# Substitutions in a minibinder against ClpS

The target was the ATP-dependent Clp protease adaptor ClpS.

Target sequence: MGGIVTWPYKVESQPRAESIEFKPTPLEQVTGEIWDTVLLDDDDHTYDYVIGMLHAIFGYPHMKCFLLTRQVDTSGRVIVFRGCKKDAEWGRDAILNYGRDPLLERSKGSMKAIIEQFS

Starting binder sequence: MRKKKLTKEDLELAKEIFKEYEEYFIKLMGRKPSKEDYIEAAAEYAEEYGFDDFDELIDYWAN

Folding the sequences together gives this model.
């Protein structure tokens, strides 16, 4: 949610616009190491939470979010993003910081995520 | 390969997943999926699993 609808405007460049919007380098354009963001299962989060989180962080369509959620539930882990290291780290950090949604009063915290080098 | 055809077993699994997804969609959106929603879901499913032909999925679901 964020709650912020507009950025404070300054004469100089906007300082954090790209850190708010996830705009990854397309995988076919990545030159060098390829990294995965891996979501790890736990017992403390519902399907609704995970689907909503993946949609909010990565902007994926709901079917994709649903499939990834189903995969982590059944396999204990799922690759939720593949790209350059910077983008994979962004995805990991966004997952690690997601869990205190003020609308989920019984939220116990964020899910766990790691990055792994693919190539 | 990146592109593969749906087998009978692939189609049966997809039907089960789409039933689960439809229930989730209704809960989330408060309405049944439209034809466009089914087309979008089928395209995403095919992309995720590398299928190049999802017309059977759409045809089944649209019925």
């Amino acid at each position: 949610m964020g709650g912020i609808v507009t950025w404070p405007y300054k004469v100089e460049s906007q300082p954090r616009a790209e850190s708010i919007e996830f705009k990854p380098t397309p995988l076919e354009q990545v030159t060098g190491e390829i990294w995965d963001t891996v979501l790890l299962d736990d017992d403390d989060h519902t399907y609704d939470y995970v689907i909503g989180m993946l949609h909010a962080i990565f902007g994926y369509p709901h079917m994709k979010c649903f499939l990834l959620t189903r995969q982590v539930d059944t396999s204990g882990r799922v690759i939720v993003f593949r790209g350059c290291k910077k983008d994979a780290e962004w995805g990991r950090d966004a997952i690690l910081n997601y869990g205190r949604d003020p609308l989920l009063e019984r939220s116990k915290g964020s899910m766990k995520a790691i990055i792994e080098q693919f190539s | 390969m990146r592109k593969k055809k749906l087998t009978k077993e692939d189609l049966e699994l997809a039907k089960e997943i789409f039933k689960e997804y439809e229930e989730y969609f209704i809960k989330l959106m408060g309405r049944k999926p439209s034809k466009e929603d089914y087309i979008e879901a089928a395209a995403e499913y095919a992309e995720e699993y590398g299928f190049d032909d999802f017309d059977e999925l759409i045809d089944y679901w649209a019925n």

All structures and binding changes described here were computed, and none was checked by experiment.

## Design 1: Ile17Asp, Lys27His, Tyr45Phe

Ile17Asp, Lys27His and Tyr45Phe were predicted to diminish binding severely, leaving no reliable model of the complex. In the starting binder, Ile17 had rested against target Leu67 and Arg70, and Tyr45 against Leu67. A carboxylate beside that leucine was plausibly costly, although its effect was not isolated.

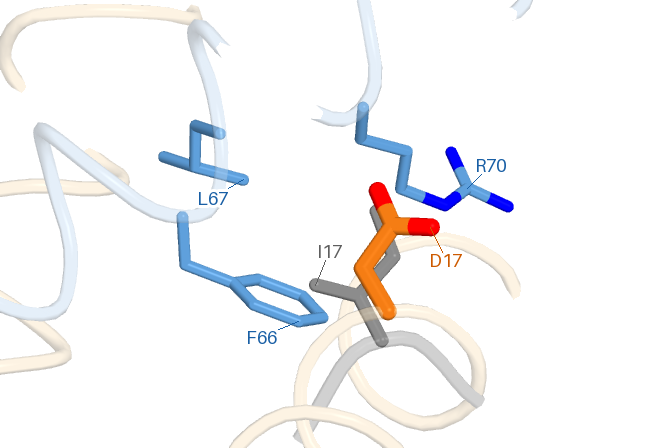
Ile17Asp overlaid on the earlier pose, with the old side chain gray, the new orange, and target Phe66, Leu67 and Arg70 blue. Each close-up shows one of several predicted models, with close polar atoms joined by dashes; the discussion ignores those that don't recur across predictions.

## Design 2: Tyr21Arg, Lys27Arg, Leu28Pro

With Tyr21Arg, Lys27Arg and Leu28Pro, computed binding fell far below the start. No convincing pose emerged. The binder's Tyr21 had spanned target His62, Met63 and Phe66, a surface arginine probably covered poorly, and proline may also have distorted the binder's first helix.

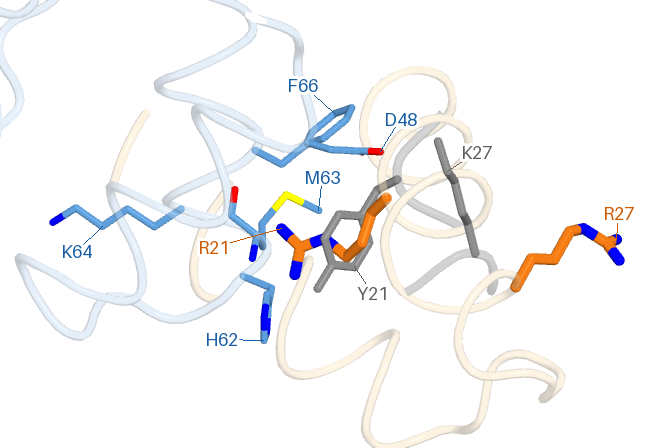
Tyr21Arg and Lys27Arg overlaid on the earlier pose, near target Asp48, His62, Met63 and Phe66.

## Design 3: Tyr21Phe, Glu40Asp, Ala41Gln

Tyr21Phe, Glu40Asp and Ala41Gln also scored far below the start, which remained the working design. The binder could not be placed with confidence. Its Ala41 had sat against target Met63, perhaps leaving no room for glutamine, but losing the tyrosine hydroxyl could also have mattered.

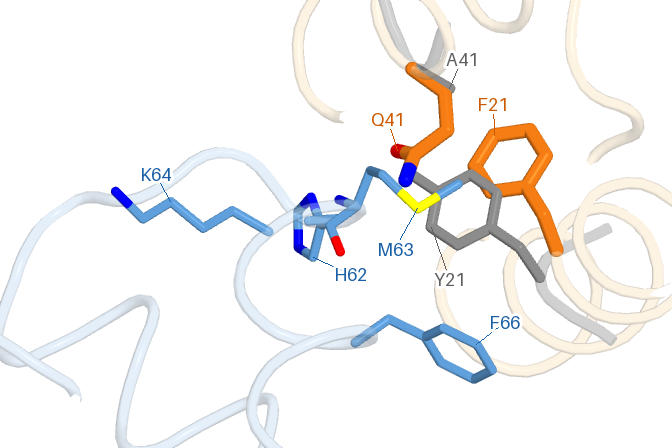
Tyr21Phe and Ala41Gln overlaid on the earlier pose, near target His62, Met63 and Phe66.

## Design 4: Lys27Arg, Glu44Ser, Ala62Leu

Lys27Arg, Glu44Ser and Ala62Leu were predicted to stabilize the complex, and this became the working design. Where Lys27 had lacked a steady partner, Arg27 formed a salt bridge with target Asp48, perhaps helped by its longer reach. The smaller Ser44 kept contact with target Met63 but gave up Pro61, while binder Leu62 stayed off the interface. The bridge was an attractive explanation, though the three substitutions were never separated.

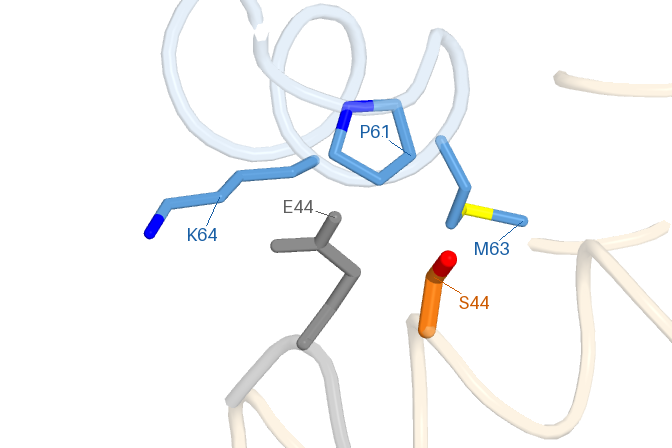
Glu44Ser beside target Pro61, Met63 and Lys64.

## Design 5: Ile17Leu, Phe18Tyr, Glu20Ser

Computed binding dropped steeply with Ile17Leu, Phe18Tyr and Glu20Ser. Ile17 had touched target Phe66, Leu67 and Arg70, whereas leucine reached only Arg70. Ser20 lost glutamate's salt bridge to that arginine and merely grazed target Phe66. Since Tyr18 still met target Met63, the other two substitutions seemed likelier causes.

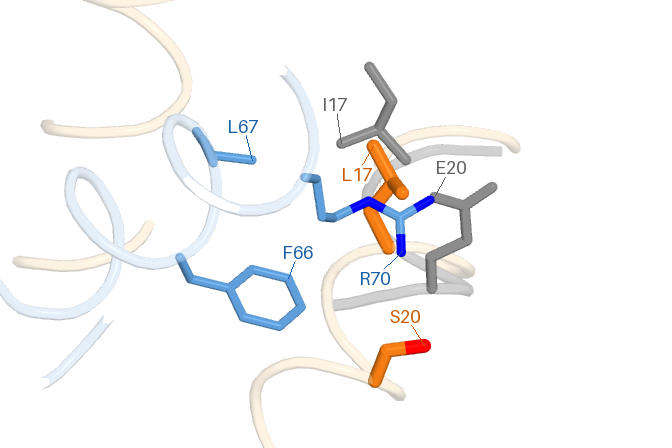
Ile17Leu and Glu20Ser facing target Phe66, Leu67 and Arg70.

## Design 6: Tyr24Phe, Arg27Glu, Glu48Ile

Tyr24Phe, Arg27Glu and Glu48Ile were predicted to destabilize the complex greatly. The binder docked differently, its residue 24 leaving target Asp48, Ile51 and Phe66 for Pro61 and Lys64. The salt bridges from Arg27 to target Asp48 and from binder Glu48 to target Lys64 both vanished. In the old pose, Glu27 would presumably have repelled the aspartate.

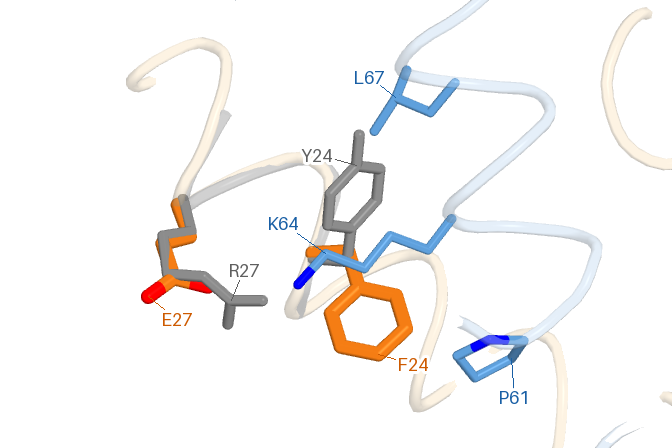
Tyr24Phe and Arg27Glu with target Pro61, Lys64 and Leu67, the old binder superposed on the new pose.

## Design 7: Phe18Arg, Glu20Leu, Glu48Leu

The combination of Phe18Arg, Glu20Leu and Glu48Leu scored far below the working design and gave no trustworthy pose. It removed the acidic partners of target Arg70 and Lys64 and put a charge where Phe18 had met target Met63. Any of these could have contributed.

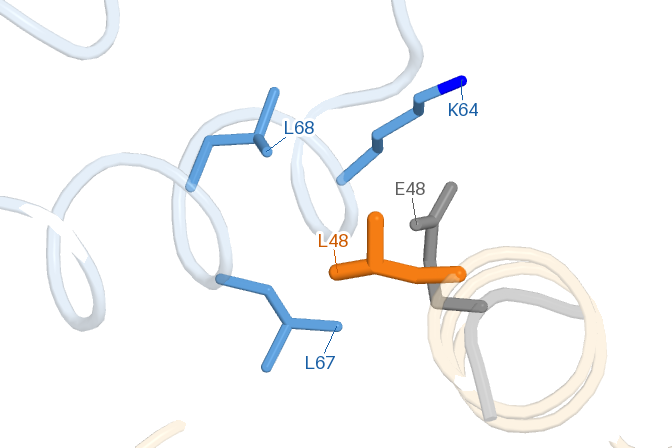
Glu48Leu near target Lys64, Leu67 and Leu68.

## Design 8: Ala14Ser, Met29Phe, Glu48Val

Computed binding went up with Ala14Ser, Met29Phe and Glu48Val, and all three were carried forward. Met29 had only brushed target Thr6, but Phe29 lay against target His62, a reasonable partner for an aromatic ring. Val48 kept hydrophobic contact with target Leu67, while binder Glu47 took over the bridge to target Lys64. Ser14 made no lasting contact.

Elsewhere, Glu40 gained target Pro61 and Ser44 gained Lys64, while Ile17 lost target Leu67 and Phe18 lost Met63. The benefit may have come from this broader repacking.

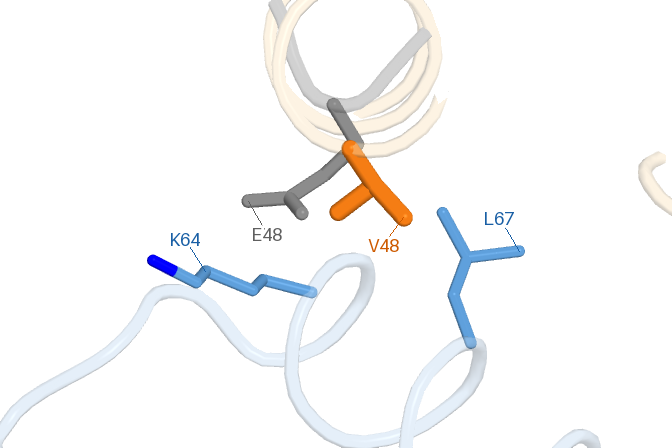
Glu48Val beside target Lys64 and Leu67.

## Design 9: Ile17Leu, Phe29His, Ser44Glu

Ile17Leu, Phe29His and Ser44Glu were predicted to diminish binding sharply. Leu17 still met target Arg70, but the more polar His29 left target His62, and Glu44 traded target Lys64 for Pro61. The binder shifted and lost other contacts, including its Glu47 salt bridge, which suggested that the recent repacking had come undone.

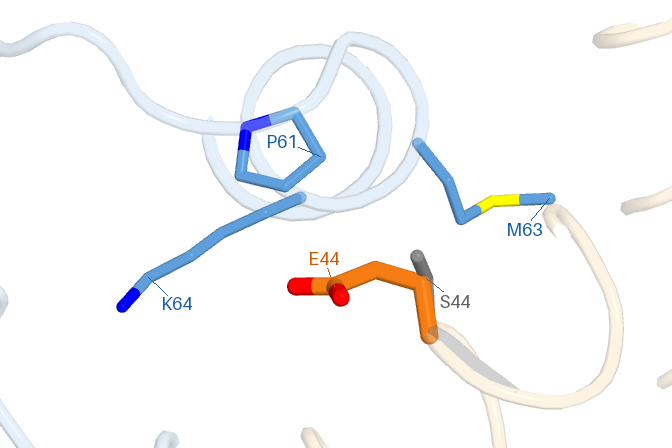
Ser44Glu with target Pro61, Met63 and Lys64, the old binder superposed on the new pose.

## Design 10: Glu23Lys, Leu28Met, Val48Glu

Glu23Lys, Leu28Met and Val48Glu left computed binding essentially unchanged and were not kept. Binder Glu48 lay against target Leu67 and reclaimed the bridge to Lys64 from binder Glu47, so an acid at either position appeared to serve. Neither Lys23 nor Met28 engaged the target steadily.

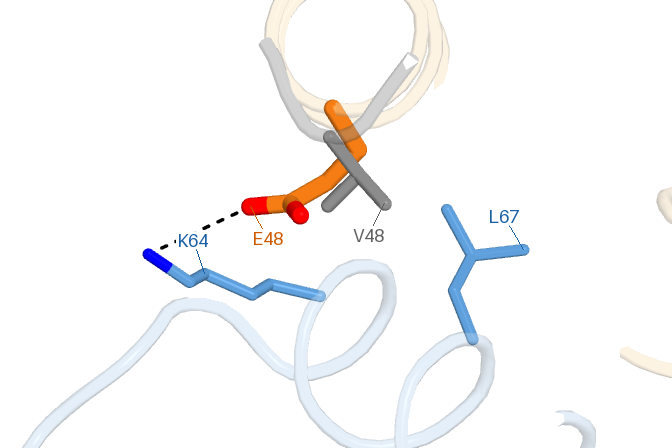
Val48Glu beside target Lys64 and Leu67.

## Design 11: Leu28Met, Glu36Lys, Glu40Asn

With Leu28Met, Glu36Lys and Glu40Asn, the binder scored about level with the working design, which stood. Asn40 lost the contact with target Pro61, suggesting it was dispensable. Residue 28 exchanged a glancing touch on target His62 for one on Asp48, and residue 36 stayed clear.

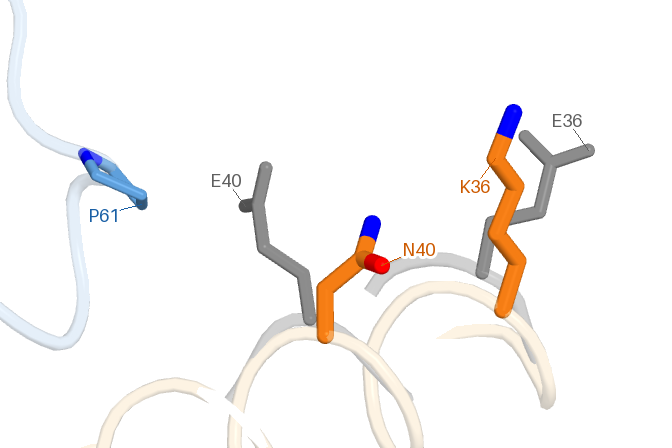
Glu40Asn and Glu36Lys with target Pro61.

## Design 12: Ile17Leu, Glu40Met, Ala41Ile

Computed binding went far down with Ile17Leu, Glu40Met and Ala41Ile. The contacts explained little: Leu17 kept target Arg70, Ile41 kept target Met63, and although Met40 lost target Pro61, Tyr24 gained a hydrogen bond to target Asp48. Crowding at binder position 41 or leucine's shape at 17 may have been responsible.

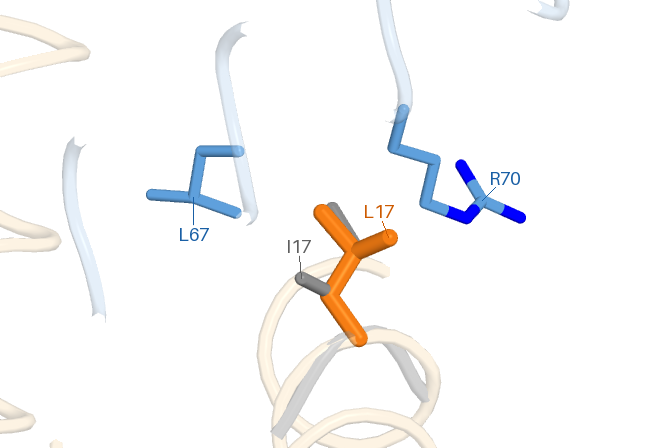
Ile17Leu with target Leu67 and Arg70, the old binder superposed on the new pose.

## Design 13: Ile17Gln, Leu28Phe, Glu47Asn

Ile17Gln, Leu28Phe and Glu47Asn made little difference to predicted binding and were not adopted. Gln17 lay along target Leu67 and Arg70, Phe28 met target His62 more fully than leucine had, and Asn47 replaced the bridge to target Lys64 with a hydrogen bond. Tyr49 lost target Leu67. Gains and losses may have cancelled.

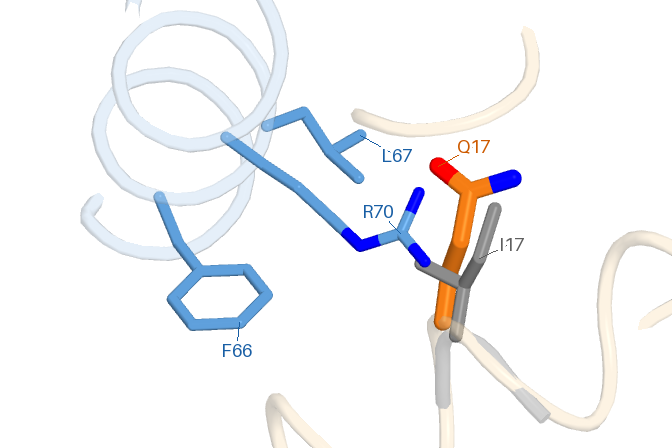
Ile17Gln facing target Phe66, Leu67 and Arg70.

## Design 14: Ile17Gly, Tyr21Asp, Leu28Tyr

Together, Ile17Gly, Tyr21Asp and Leu28Tyr were predicted to destabilize the complex severely, and no dependable pose was found. Glycine removed a side chain that had met target Arg70 and may have loosened the helix. Aspartate was probably too short and polar to cover target Met63 and Phe66.

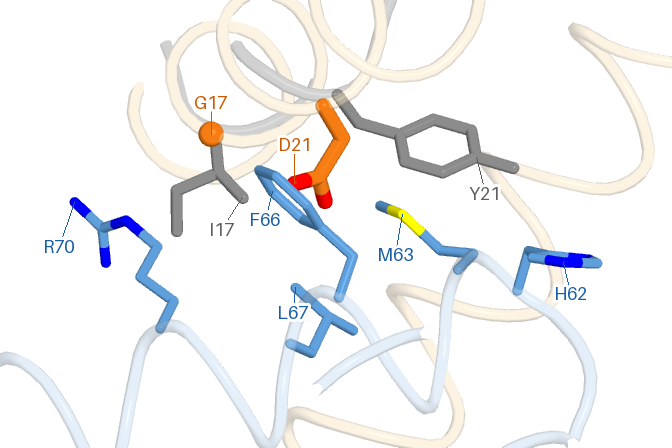
Tyr21Asp and Ile17Gly overlaid on the earlier pose, near target His62, Met63, Phe66 and Arg70.

## Design 15: Tyr21Asn, Val48Ile, Tyr49Trp

Tyr21Asn, Val48Ile and Tyr49Trp scored below the working design. The binder slid, with Asn21 leaving the tyrosine's site for target Leu67 and a hydrogen bond to Arg70. Ile48 moved from target Leu67 to Lys64 and Leu68, and Trp49 only skimmed target Gln71. The new contacts apparently did not repay the lost packing.

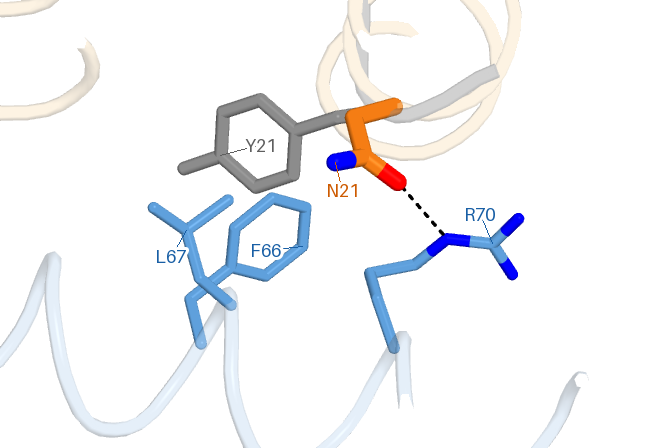
Tyr21Asn with target Phe66, Leu67 and Arg70, the old binder superposed on the new pose.

## Design 16: Ile17Lys, Tyr21Phe, Tyr49Ala

Ile17Lys, Tyr21Phe and Tyr49Ala brought a large fall in computed binding. Although the pose shifted, Phe21 retained target His62, Met63 and Phe66, so the cause may have lain elsewhere. Lys17 lost target Arg70, possibly through charge repulsion, and Ala49 no longer reached target Leu67.

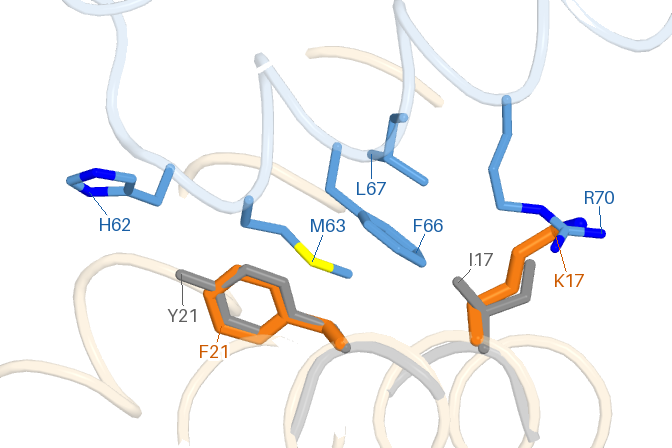
Tyr21Phe and Ile17Lys with target His62, Met63, Phe66 and Arg70, the old binder superposed on the new pose.

## Design 17: Tyr21Ser, Phe29Tyr, Glu47Arg

Tyr21Ser, Phe29Tyr and Glu47Arg were predicted to diminish binding greatly, leaving the binder's placement uncertain. Serine removed the ring that had covered target His62, Met63 and Phe66, and arginine put a like charge where Glu47 had paired with target Lys64. Both were plausible causes.

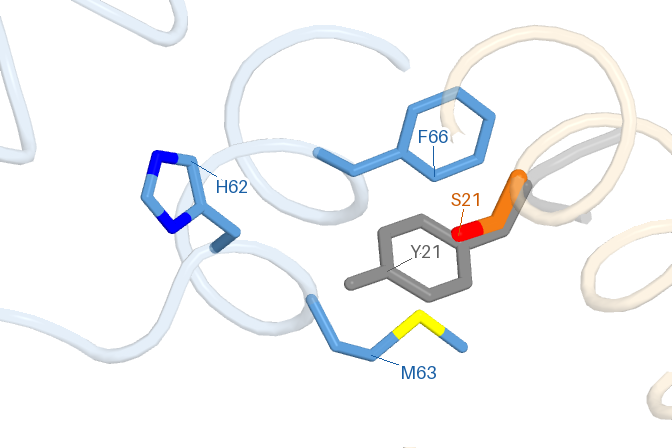
Tyr21Ser overlaid on the earlier pose, near target His62, Met63 and Phe66.

## Design 18: Phe29Met, Tyr45Phe, Val48Asp

The binder carrying Phe29Met, Tyr45Phe and Val48Asp scored far below the working design. Met29 left target His62 for Val5 and Pro8, and Phe45 kept target Leu67 but lost Met63. Binder Asp48 touched target Leu67 but, perhaps being shorter than glutamate, did not replace the bridge to Lys64 that binder Glu47 lost.

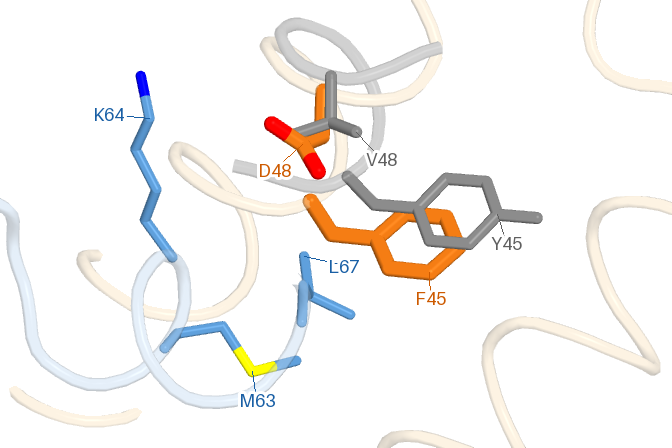
Tyr45Phe and Val48Asp beside target Met63, Lys64 and Leu67.

## Design 19: Met1Gln, Glu16Arg, Asp55Lys

Met1Gln, Glu16Arg and Asp55Lys were predicted to boost binding and were kept. None of these positions touched the target steadily before or after, so their contacts did not explain the gain. Reducing the binder's net negative charge may have helped indirectly.

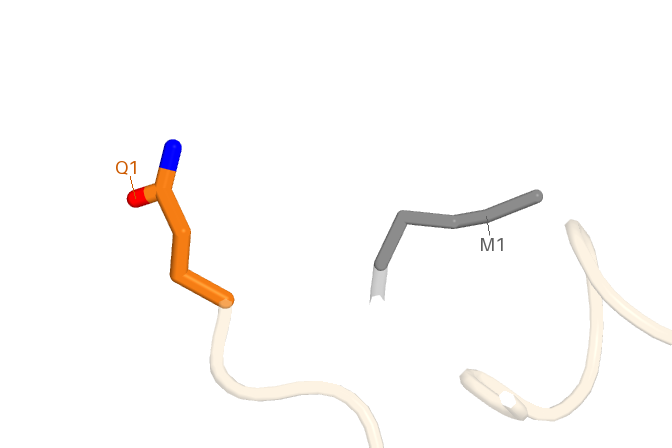
Met1Gln with no target residue nearby, the old binder superposed on the new pose.

## The final design and what ClpS wants

Design 19 was the best overall and scored far above the start. It carried Met1Gln, Ala14Ser, Glu16Arg, Lys27Arg, Met29Phe, Glu44Ser, Glu48Val, Asp55Lys and Ala62Leu, and its interface was modelled with confidence.

Final sequence: QRKKKLTKEDLELSKRIFKEYEEYFIRLFGRKPSKEDYIEAAASYAEVYGFDDFKELIDYWLN

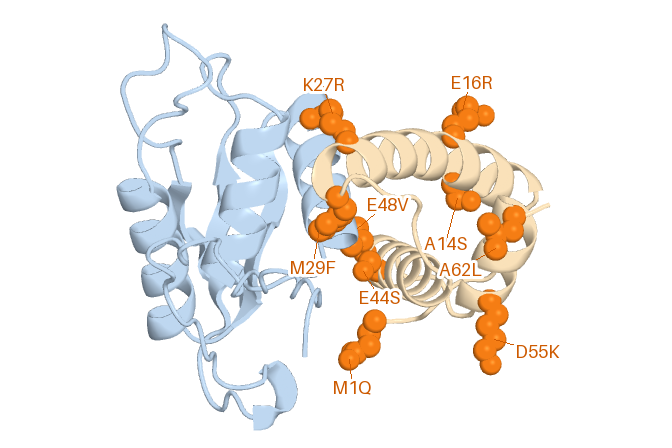
The final complex, with the target pale blue, the binder pale orange and side chains that differ from the start as orange spheres.

The predictions favored two binder helices covering target His62, Met63, Phe66 and Leu67, though grouped substitutions made each position's role an inference. On the first helix, they favored aromatic rings: Tyr21 at the center, Tyr24 on target Ile51 and Phe66, and Phe29 on target His62. On the second, they favored small Ala41 and Ser44 against target Met63, with Tyr45, Val48 and Tyr49 around target Leu67. Complementary charges bordered this patch: Glu20 for target Arg70, Arg27 for target Asp48, and glutamate at 47 or 48 for target Lys64.

The predictions disfavored every design that replaced one of those four tyrosines, enlarged Ala41, removed Glu20 or reversed a bridging charge. Binder position 17 accommodated isoleucine or glutamine, whereas leucine, glycine and charged residues appeared only in designs with much weaker computed binding.